Q: A phenylalanine on one of the target's helices lies beneath the binder's loops. What are the two proteins?

A: The target is a DUF2267 domain-containing protein from Verrucomicrobiota, and the binder is a nanobody, numbered sequentially. All structures and outcomes here are computed, with no assay behind them.

Q: Here is the target: MDQFIESLSARLNVAPEAAREAVKILLQFAQKYAAGTDFEKLIAQIPGATELLSEPVKSEGSNPLGGLLGGFLGGQTADAAKAFANLQAAGLSTPQITAFVQAFVEKSREVAGPEVIDGVIAKIPALQAFLKTA

And the starting binder: DVQLQESGGGSVQAGGSLTLSCTASGLKNRFNVMGWYRQAPGKERELIATIFLKTLTHYKDSVQGRFIITRDNTGDNTKSTVTLQMNRLKPEDTAVYYCNTVDFALERQTWGQGTRVTVSS

Predicted complex (target, then binder):
């Protein structure tokens, strides 16, 4: 069990399996949009992150609207909206999603350093917007 | 169920301004995407502006810089109001304007009934 996941699970009183799914969703989103040296440094600090990044997300349902909207929205906004929906499907309430994303960023800064995480967040406008409105 | 109600349409001279409003109710969370489409006579409906959360906006090139979408959420996220400020209107902006919301978790899209905008030269 990744101690990173256990820390978030215990801190937020979220079941370990739901916390693991949530970390997977967040890491896979970040891999897609913030790939680079800073992301690689973050992954190096989380044992088992490579395994999470290779796993399928449970909520692989049909999305008849994604192709049309994804072209206009820019892929990141559509993917961000889906990632938050997947967090809710994993069992997190709206308040828990807010707290979990904030705690995920805080813990990531703790293990990889604030400069690394600021570099990752700089590539993810959806996460920047979420953190400002939380 | 989600319900959308548009208002603010009307007639205006070219160069003028209008503000459209859309009140959404029955939302399940704040992670939906809201937007405005329009359909000119004889044309296909086109997406012109979207907003996610409060700050992630996208615009079609033909309205960029003239139209401003904003979103005001209230209460427990079951309600939201989206506005479209339309400035420097042109005759080619004449259309029925539709409010739309997309909930990716429910894979549901909901439409309003539309509000007509006419821009005279």
């Amino acid at each position: 069990m990744d101690q990173f996941i256990e820390s978030l699970s215990a801190r937020l009183n979220v079941a370990p399996e739901a916390a693991r799914e949530a970390v997977k969703i967040l890491l896979q989103f970040a891999q897609k949009y913030a790939a680079g040296t800073d992301f690689e440094k973050l992954i190096a600090q989380i044992p088992g992150a490579t395994e999470l990044l290779s796993e399928p997300v449970k909520s692989e349902g049909s999305n008849p609207l994604g192709g049309l909207l994804g072209g206009f929205l820019g892929g990141q906004t559509a993917d961000a909206a889906k990632a938050f929906a997947n967090l809710q499907a994993a069992g997190l309430s709206t308040p828990q999603i807010t707290a979990f994303v904030q705690a995920f960023v805080e813990k990531s800064r703790e293990v990889a350093g604030p400069e690394v995480i600021d570099g990752v967040i700089a590539k993810i406008p959806a996460l920047q917007a979420f953190l400002k409105t939380a | 169920d989600v319900q959308l109600q548009e208002s603010g349409g009307g007639s205006v001279q070219a160069g003028g301004s209008l503000t459209l409003s859309c009140t959404a109710s029955g939302l399940k969370n704040r992670f939906n995407v809201m937007g405005w489409y329009r359909q000119a006579p004889g044309k296909e409906r086109e997406l012109i502006a979207t907003i996610f959360l409060k700050t992630l906006t996208h615009y079609k090139d033909s309205v960029q810089g003239r139209f401003i979408i904003t979103r005001d959420n209230t209460g427990d996220n079951t309600k939201s109001t989206v506005t479209l400020q339309m400035n420097r209107l042109k005759p080619e902006d004449t259309a029925v304007y539709y409010c739309n919301t997309v909930d990716f978790a429910l894979e549901r899209q909901t439409w309003g009934q539309g509000t007509r905008v006419t821009v005279s030269s």

Edited residues are the binder's, and their contacts are the target's. Round one changes threonine 50 to tryptophan and phenylalanine 52 to leucine in CDR2, and alanine 105 to valine in CDR3. Thr50 touches Phe72 and Leu73; Phe52 touches Thr77, Ala80, Ala81 and that phenylalanine, Phe84; Ala105 touches Ala85. Should I prioritize this variant?

A: No, predicted binding falls, and the start remains the working design. No reliable pose emerges; tryptophan may be too bulky here.

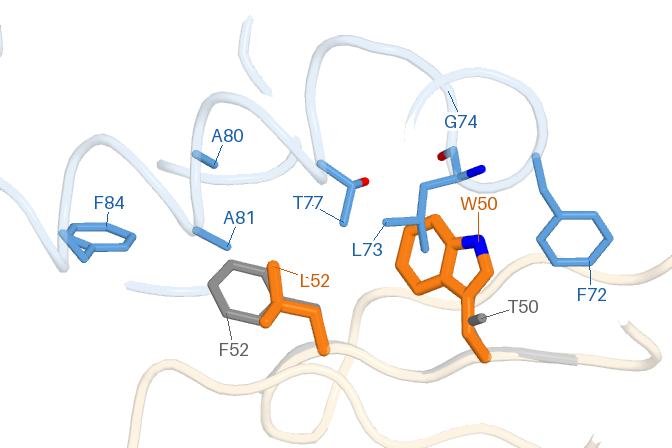
Phenylalanine 52 to leucine and threonine 50 to tryptophan, overlaid on the earlier pose near Phe72, Leu73 and Phe84, with old side chains gray, new ones orange and target residues blue. Each close-up shows one of several predicted models, with close polar atoms joined by dashes; the text follows the consensus of the predictions, so the two can differ.

Q: Next come leucine 56 to methionine, histidine 58 to asparagine and glutamate 107 to arginine. Leu56 touches Pro125 and Ala126, His58 grazes Thr77, and Glu107 grazes the Ser62 loop. True or false: binding weakens.

A: False, predicted binding improves, and this becomes the working design. Met56 reaches Gln76, Thr77 and Ala126. Asn58 hydrogen-bonds to Thr77, and Arg107 to Ser62's backbone, probably anchoring two loose contacts.

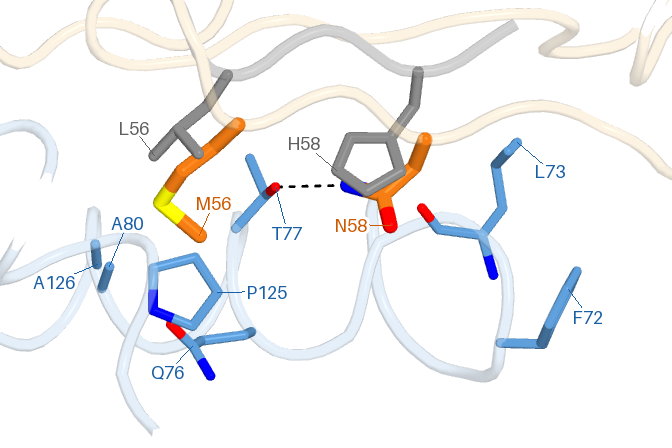
Leucine 56 to methionine and histidine 58 to asparagine, near Gln76, Thr77 and Ala126.

Q: Where does the binder stand with valine 33 to threonine in CDR1, phenylalanine 104 to tryptophan and leucine 106 to arginine? Val33 touches Leu69 and Thr77; Phe104 contacts Asn63, Leu65, Leu69, Ala81 and Lys82; Leu106 has no stable partner.

A: Far behind the working design, by prediction. Without a dependable pose, the cause is unclear.

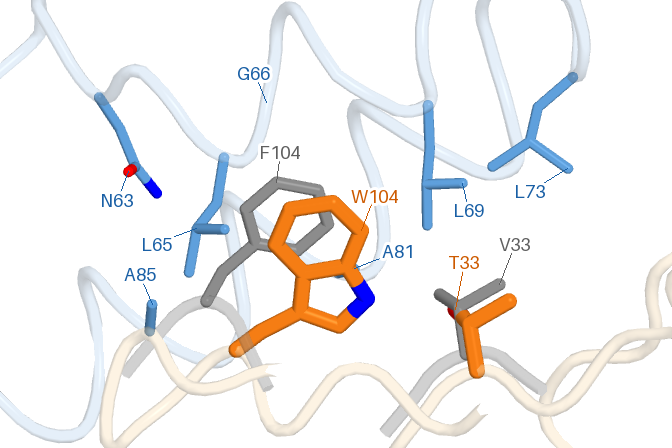
Phenylalanine 104 to tryptophan and valine 33 to threonine, near Leu65, Leu69 and Ala81.

Q: Do threonine 50 to arginine, phenylalanine 52 to methionine and asparagine 58 to serine give better affinity? Thr50 brushes Leu69 and Leu73, Phe52 covers Ala80, Ala81 and Phe84, and Asn58 bonds to Thr77.

A: No, predicted affinity is much poorer, with no convincing pose. Arginine's size and charge may suit those leucines badly.

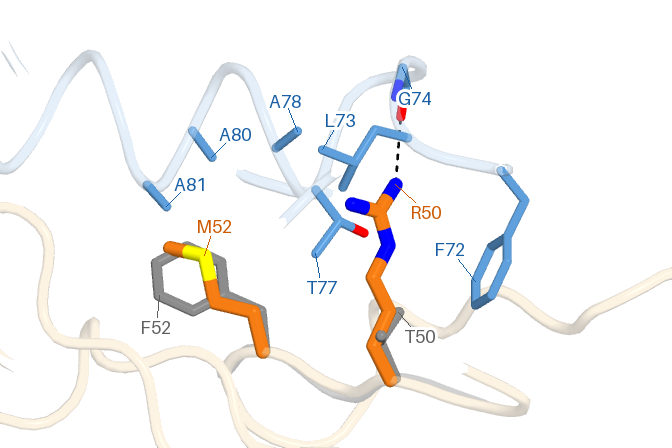
Phenylalanine 52 to methionine and threonine 50 to arginine, near Leu73, Ala80 and Ala81.

Q: Are arginine 30 to isoleucine, lysine 54 to leucine and phenylalanine 104 to tryptophan a gain in affinity? Arg30 touches Phe130, Lys54 has no lasting contact, and Phe104 lies between Leu65 and Ala81.

A: Yes, predicted affinity improves, and all three join the working design. Ile30 adds Thr133 and Ala134, and Leu54 meets Thr133. Trp104 covers Leu65, Ala80, Ala81 and Phe84, taking over the last three from binder Phe52. Burying more nonpolar surface plausibly helps.

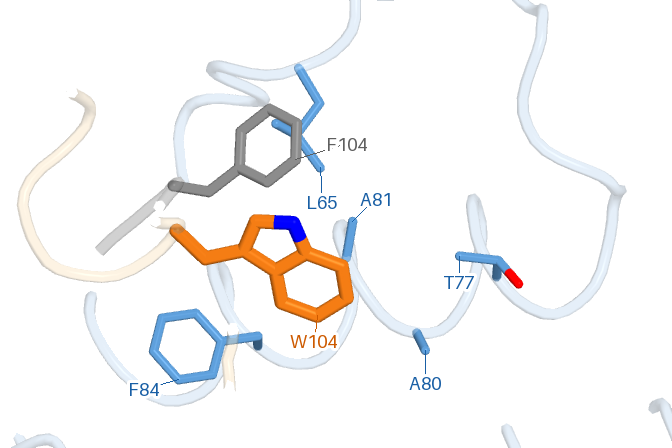
Phenylalanine 104 to tryptophan near Leu65, Ala80 and Phe84, with the old binder overlaid on the new pose.

Q: What would you expect from isoleucine 30 to methionine, tryptophan 104 to serine and arginine 107 to leucine? Ile30 and Trp104 hold those contacts, and Arg107 bonds to Ser62 beside Pro64.

A: Weaker binding, likely. Met30 keeps its partners, but Ser104 retains only Leu65 and Leu107 only Pro64, suggesting that the lost packing and hydrogen bond matter.

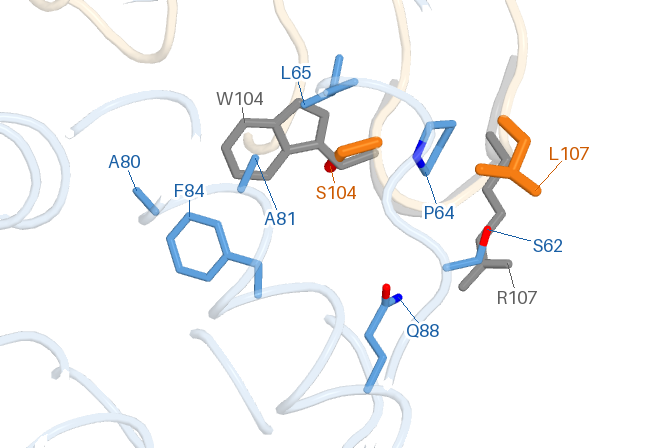
Tryptophan 104 to serine and arginine 107 to leucine, near Ser62, Leu65 and Phe84.

Q: Should I prioritize isoleucine 30 to threonine, phenylalanine 31 to isoleucine and asparagine 58 to threonine? Ile30 touches Phe130; Phe31 nestles among Phe84, Thr94, Ile97, Thr98 and Phe130; Asn58 now bonds to Gly74's backbone.

A: No, predicted binding falls sharply, and the pose is uncertain. Isoleucine may underfill the ring's pocket.

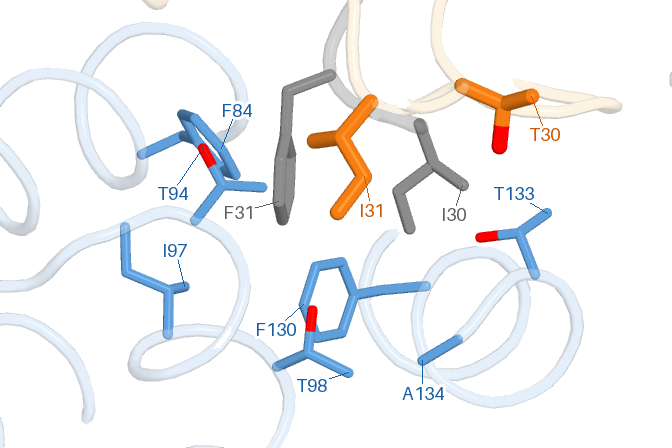
Phenylalanine 31 to isoleucine and isoleucine 30 to threonine, near Phe84, Ile97 and Phe130.

Q: Take phenylalanine 52 to tyrosine, leucine 54 to tyrosine and asparagine 58 to alanine, whose original residues contact Thr77, Thr133 and Gly74, respectively. True or false: binding weakens.

A: True, it is predicted to be far weaker. No trustworthy pose explains why, though alanine's side chain cannot hydrogen-bond.

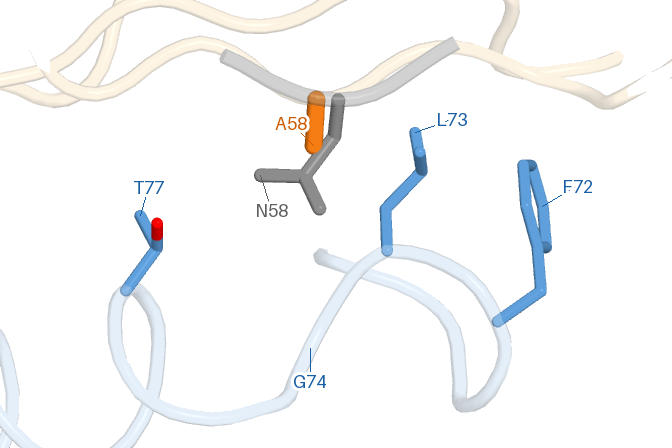
Asparagine 58 to alanine, near Phe72, Leu73 and Gly74.

Q: Where do threonine 50 to methionine, tyrosine 59 to aspartate and arginine 107 to leucine leave the binder? Thr50 touches Phe72 and Leu73, Tyr59 skims Phe72, and Arg107 bonds to Ser62.

A: Far behind in the prediction. Met50 adds Leu68, but Leu107 loses the bond and Asp59 puts charge near Phe72, either of which could hurt.

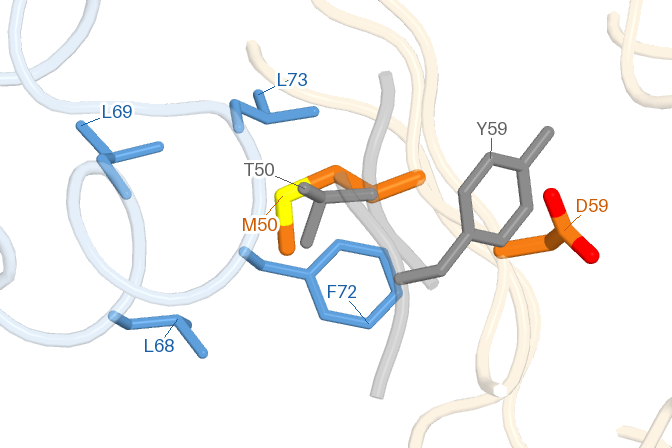
Threonine 50 to methionine and tyrosine 59 to aspartate, near Leu68, Phe72 and Leu73.

Q: Do leucine 53 to glutamate, alanine 105 to proline and arginine 107 to aspartate improve affinity? Leu53 touches Ala129, Phe130 and Thr133; Ala105 touches Phe84 and Thr94; Arg107 holds Ser62.

A: No, computed affinity is much poorer, without a credible pose. Burying glutamate is probably costly, and proline may distort CDR3.

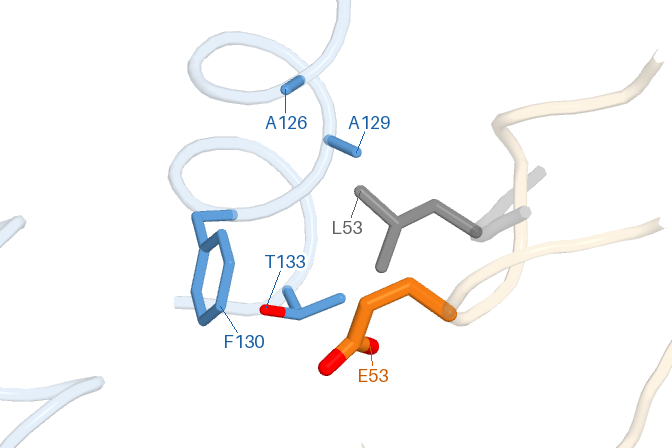
Leucine 53 to glutamate, near Ala129, Phe130 and Thr133.

Q: Are phenylalanine 31 to tyrosine, threonine 55 to valine and arginine 107 to glutamine a gain? Phe31 fills its pocket, Thr55 grazes Ala129, and Arg107 holds Ser62.

A: No, they greatly reduce predicted affinity. Val55 meets Pro125, and Tyr31 bonds to Thr98 but leaves Ile97. Gln107 loses Ser62, and binder Ile30 and Leu53 lose Phe130, so the hydroxyl may disturb neighboring packing.

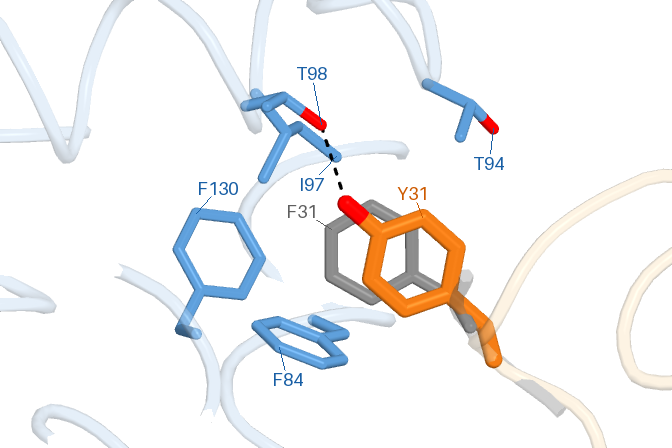
Phenylalanine 31 to tyrosine, near Ile97, Thr98 and Phe130.

Q: What would you expect from asparagine 29 to leucine and leucine 54 to tyrosine? Asn29 touches Thr94, and Leu54 touches Thr133.

A: Much weaker binding, probably. Both new residues meet Thr133 while binder Ile30 and Leu53 lose it, which suggests crowding.

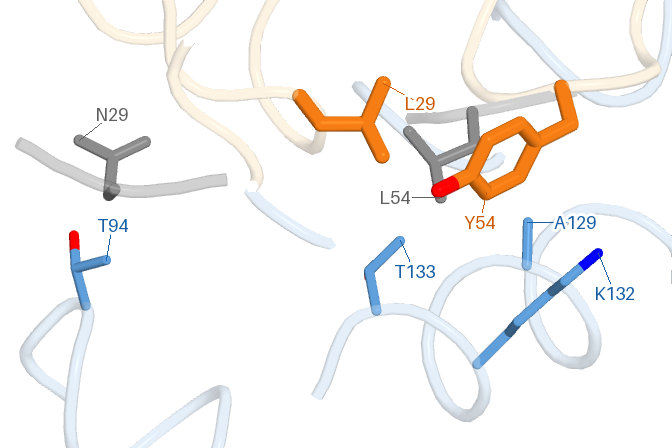
Leucine 54 to tyrosine and asparagine 29 to leucine, near Thr94 and Thr133.

Q: Should I prioritize isoleucine 30 to valine, valine 102 to asparagine and tryptophan 104 to valine? Ile30 touches Phe130, Thr133 and Ala134; Val102 touches Leu65 and Leu68; Trp104 spans Leu65 to Phe84.

A: No, predicted binding falls. Val30 keeps only Thr133, Asn102 shifts to Leu69, and Val104 touches just Pro64 and Phe84. Reduced hydrophobic coverage is a likely reason.

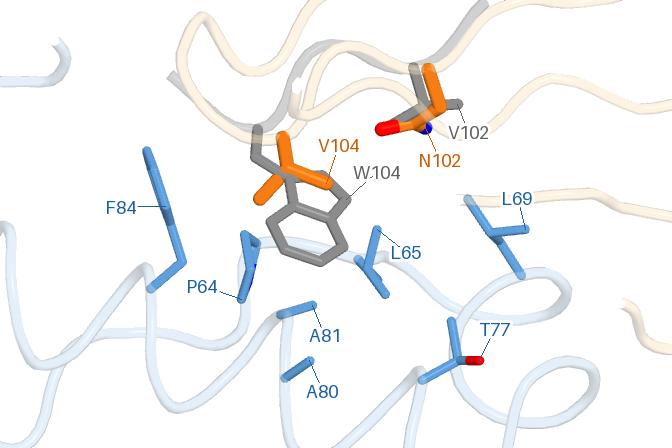
Tryptophan 104 to valine and valine 102 to asparagine, near Leu65, Leu69 and Phe84.

Q: Consider phenylalanine 31 to valine, in the Phe130 pocket, and valine 102 to isoleucine, against Leu65 and Leu68. True or false: binding weakens.

A: True, greatly, by prediction. Ile102 trades Leu68 for Leu69, while Val31 reaches only Phe84, probably leaving the pocket hollow.

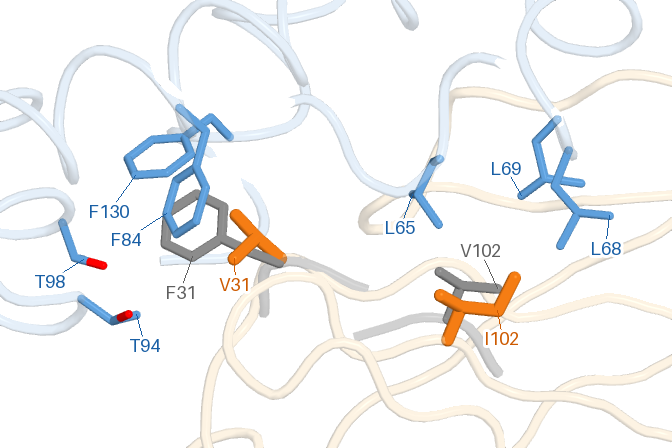
Phenylalanine 31 to valine and valine 102 to isoleucine, near Leu65, Phe84 and Phe130.

Q: Where does valine 33 to threonine with tyrosine 59 to alanine stand? Val33 grazes Leu73, and Tyr59 grazes Phe72.

A: Ahead in the prediction, so both enter the working design. Neither new residue makes much contact. Elsewhere, binder Asn58 regains its Thr77 bond and Trp104 adds Pro64, so the benefit may be indirect.

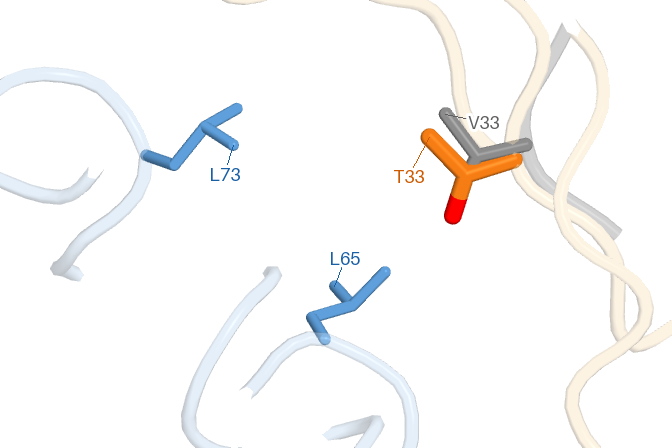
Valine 33 to threonine, near Leu65 and Leu73.

Q: Do phenylalanine 52 to tryptophan, tryptophan 104 to leucine and alanine 105 to threonine improve affinity? Phe52 touches Thr77; Trp104 covers Pro64, Leu65, Ala80, Ala81 and Phe84; Ala105 touches Phe84.

A: No, modelled affinity is far poorer. Trp52 adds Ala80, but Thr105 leaves Phe84 and Leu104 keeps only Leu65 and Phe84. Leucine seems too small to replace the indole ring.

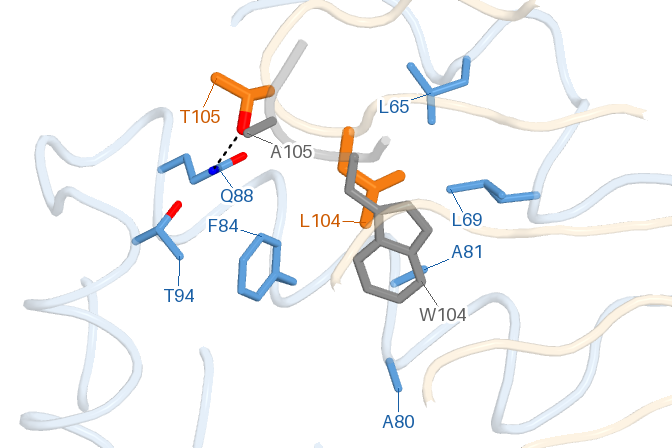
Tryptophan 104 to leucine and alanine 105 to threonine, near Leu65, Ala80 and Phe84.

Q: Are threonine 55 to glutamate, methionine 56 to isoleucine and tryptophan 104 to leucine a gain? Thr55 skims Ala129 and Lys132; Met56 touches Gln76, Pro125 and Ala126; Trp104 sits as before.

A: No, predicted affinity drops steeply. Glu55 takes over Pro125 and Ala126, Ile56 merely brushes Thr77, and Leu104 misses Pro64 and Ala80. Charge on a nonpolar patch and thinner packing could both contribute.

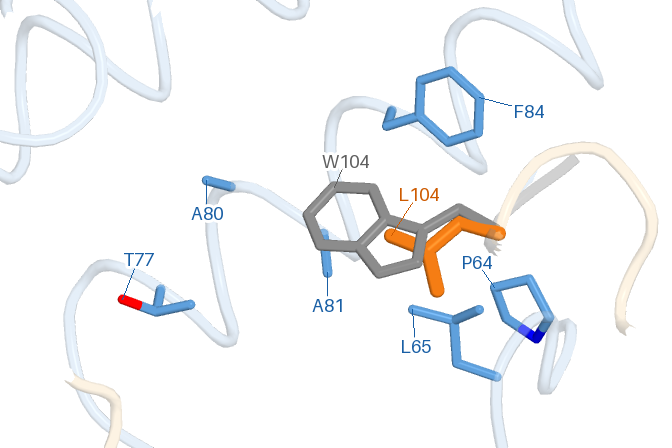
Tryptophan 104 to leucine, near Pro64, Ala80 and Phe84.

Q: Which design comes out best?

A: The working design from round fifteen, predicted to bind far better than the start, with a confident interface. It carries Ile30, Thr33, Leu54, Met56, Asn58, Ala59, Trp104 and Arg107.

Its sequence is: DVQLQESGGGSVQAGGSLTLSCTASGLKNIFNTMGWYRQAPGKERELIATIFLLTMTNAKDSVQGRFIITRDNTGDNTKSTVTLQMNRLKPEDTAVYYCNTVDWALRRQTWGQGTRVTVSS

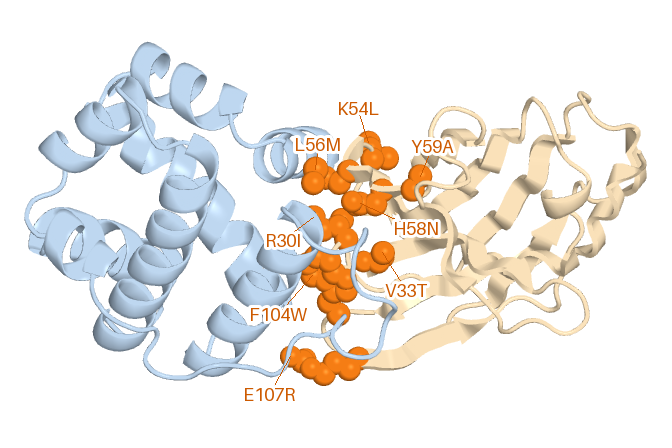
The final complex, with the target pale blue, the binder pale orange and changed side chains as orange spheres.

Q: What does this target want from a binder?

A: The predictions favor a hydrophobic center with polar anchors, though edits come in groups, so individual roles are inferred. On the binder, Phe31 fills the pocket between target Phe84 and Phe130, and the broad Trp104 bridges target Leu65 and Phe84. Aliphatic residues at 30, 53 and 54 surround target Thr133, Val102 meets target Leu65 and Leu68, and flexible Met56 reaches target Ala126. Binder Asn58 and Arg107 supply hydrogen bonds to target Thr77 and Ser62.

The predictions discourage shrinking binder positions 31 or 104, enlarging 50 or 105, putting tyrosine at 31 or 54, replacing Phe52 or either anchor, and placing acidic side chains against the target's nonpolar patches.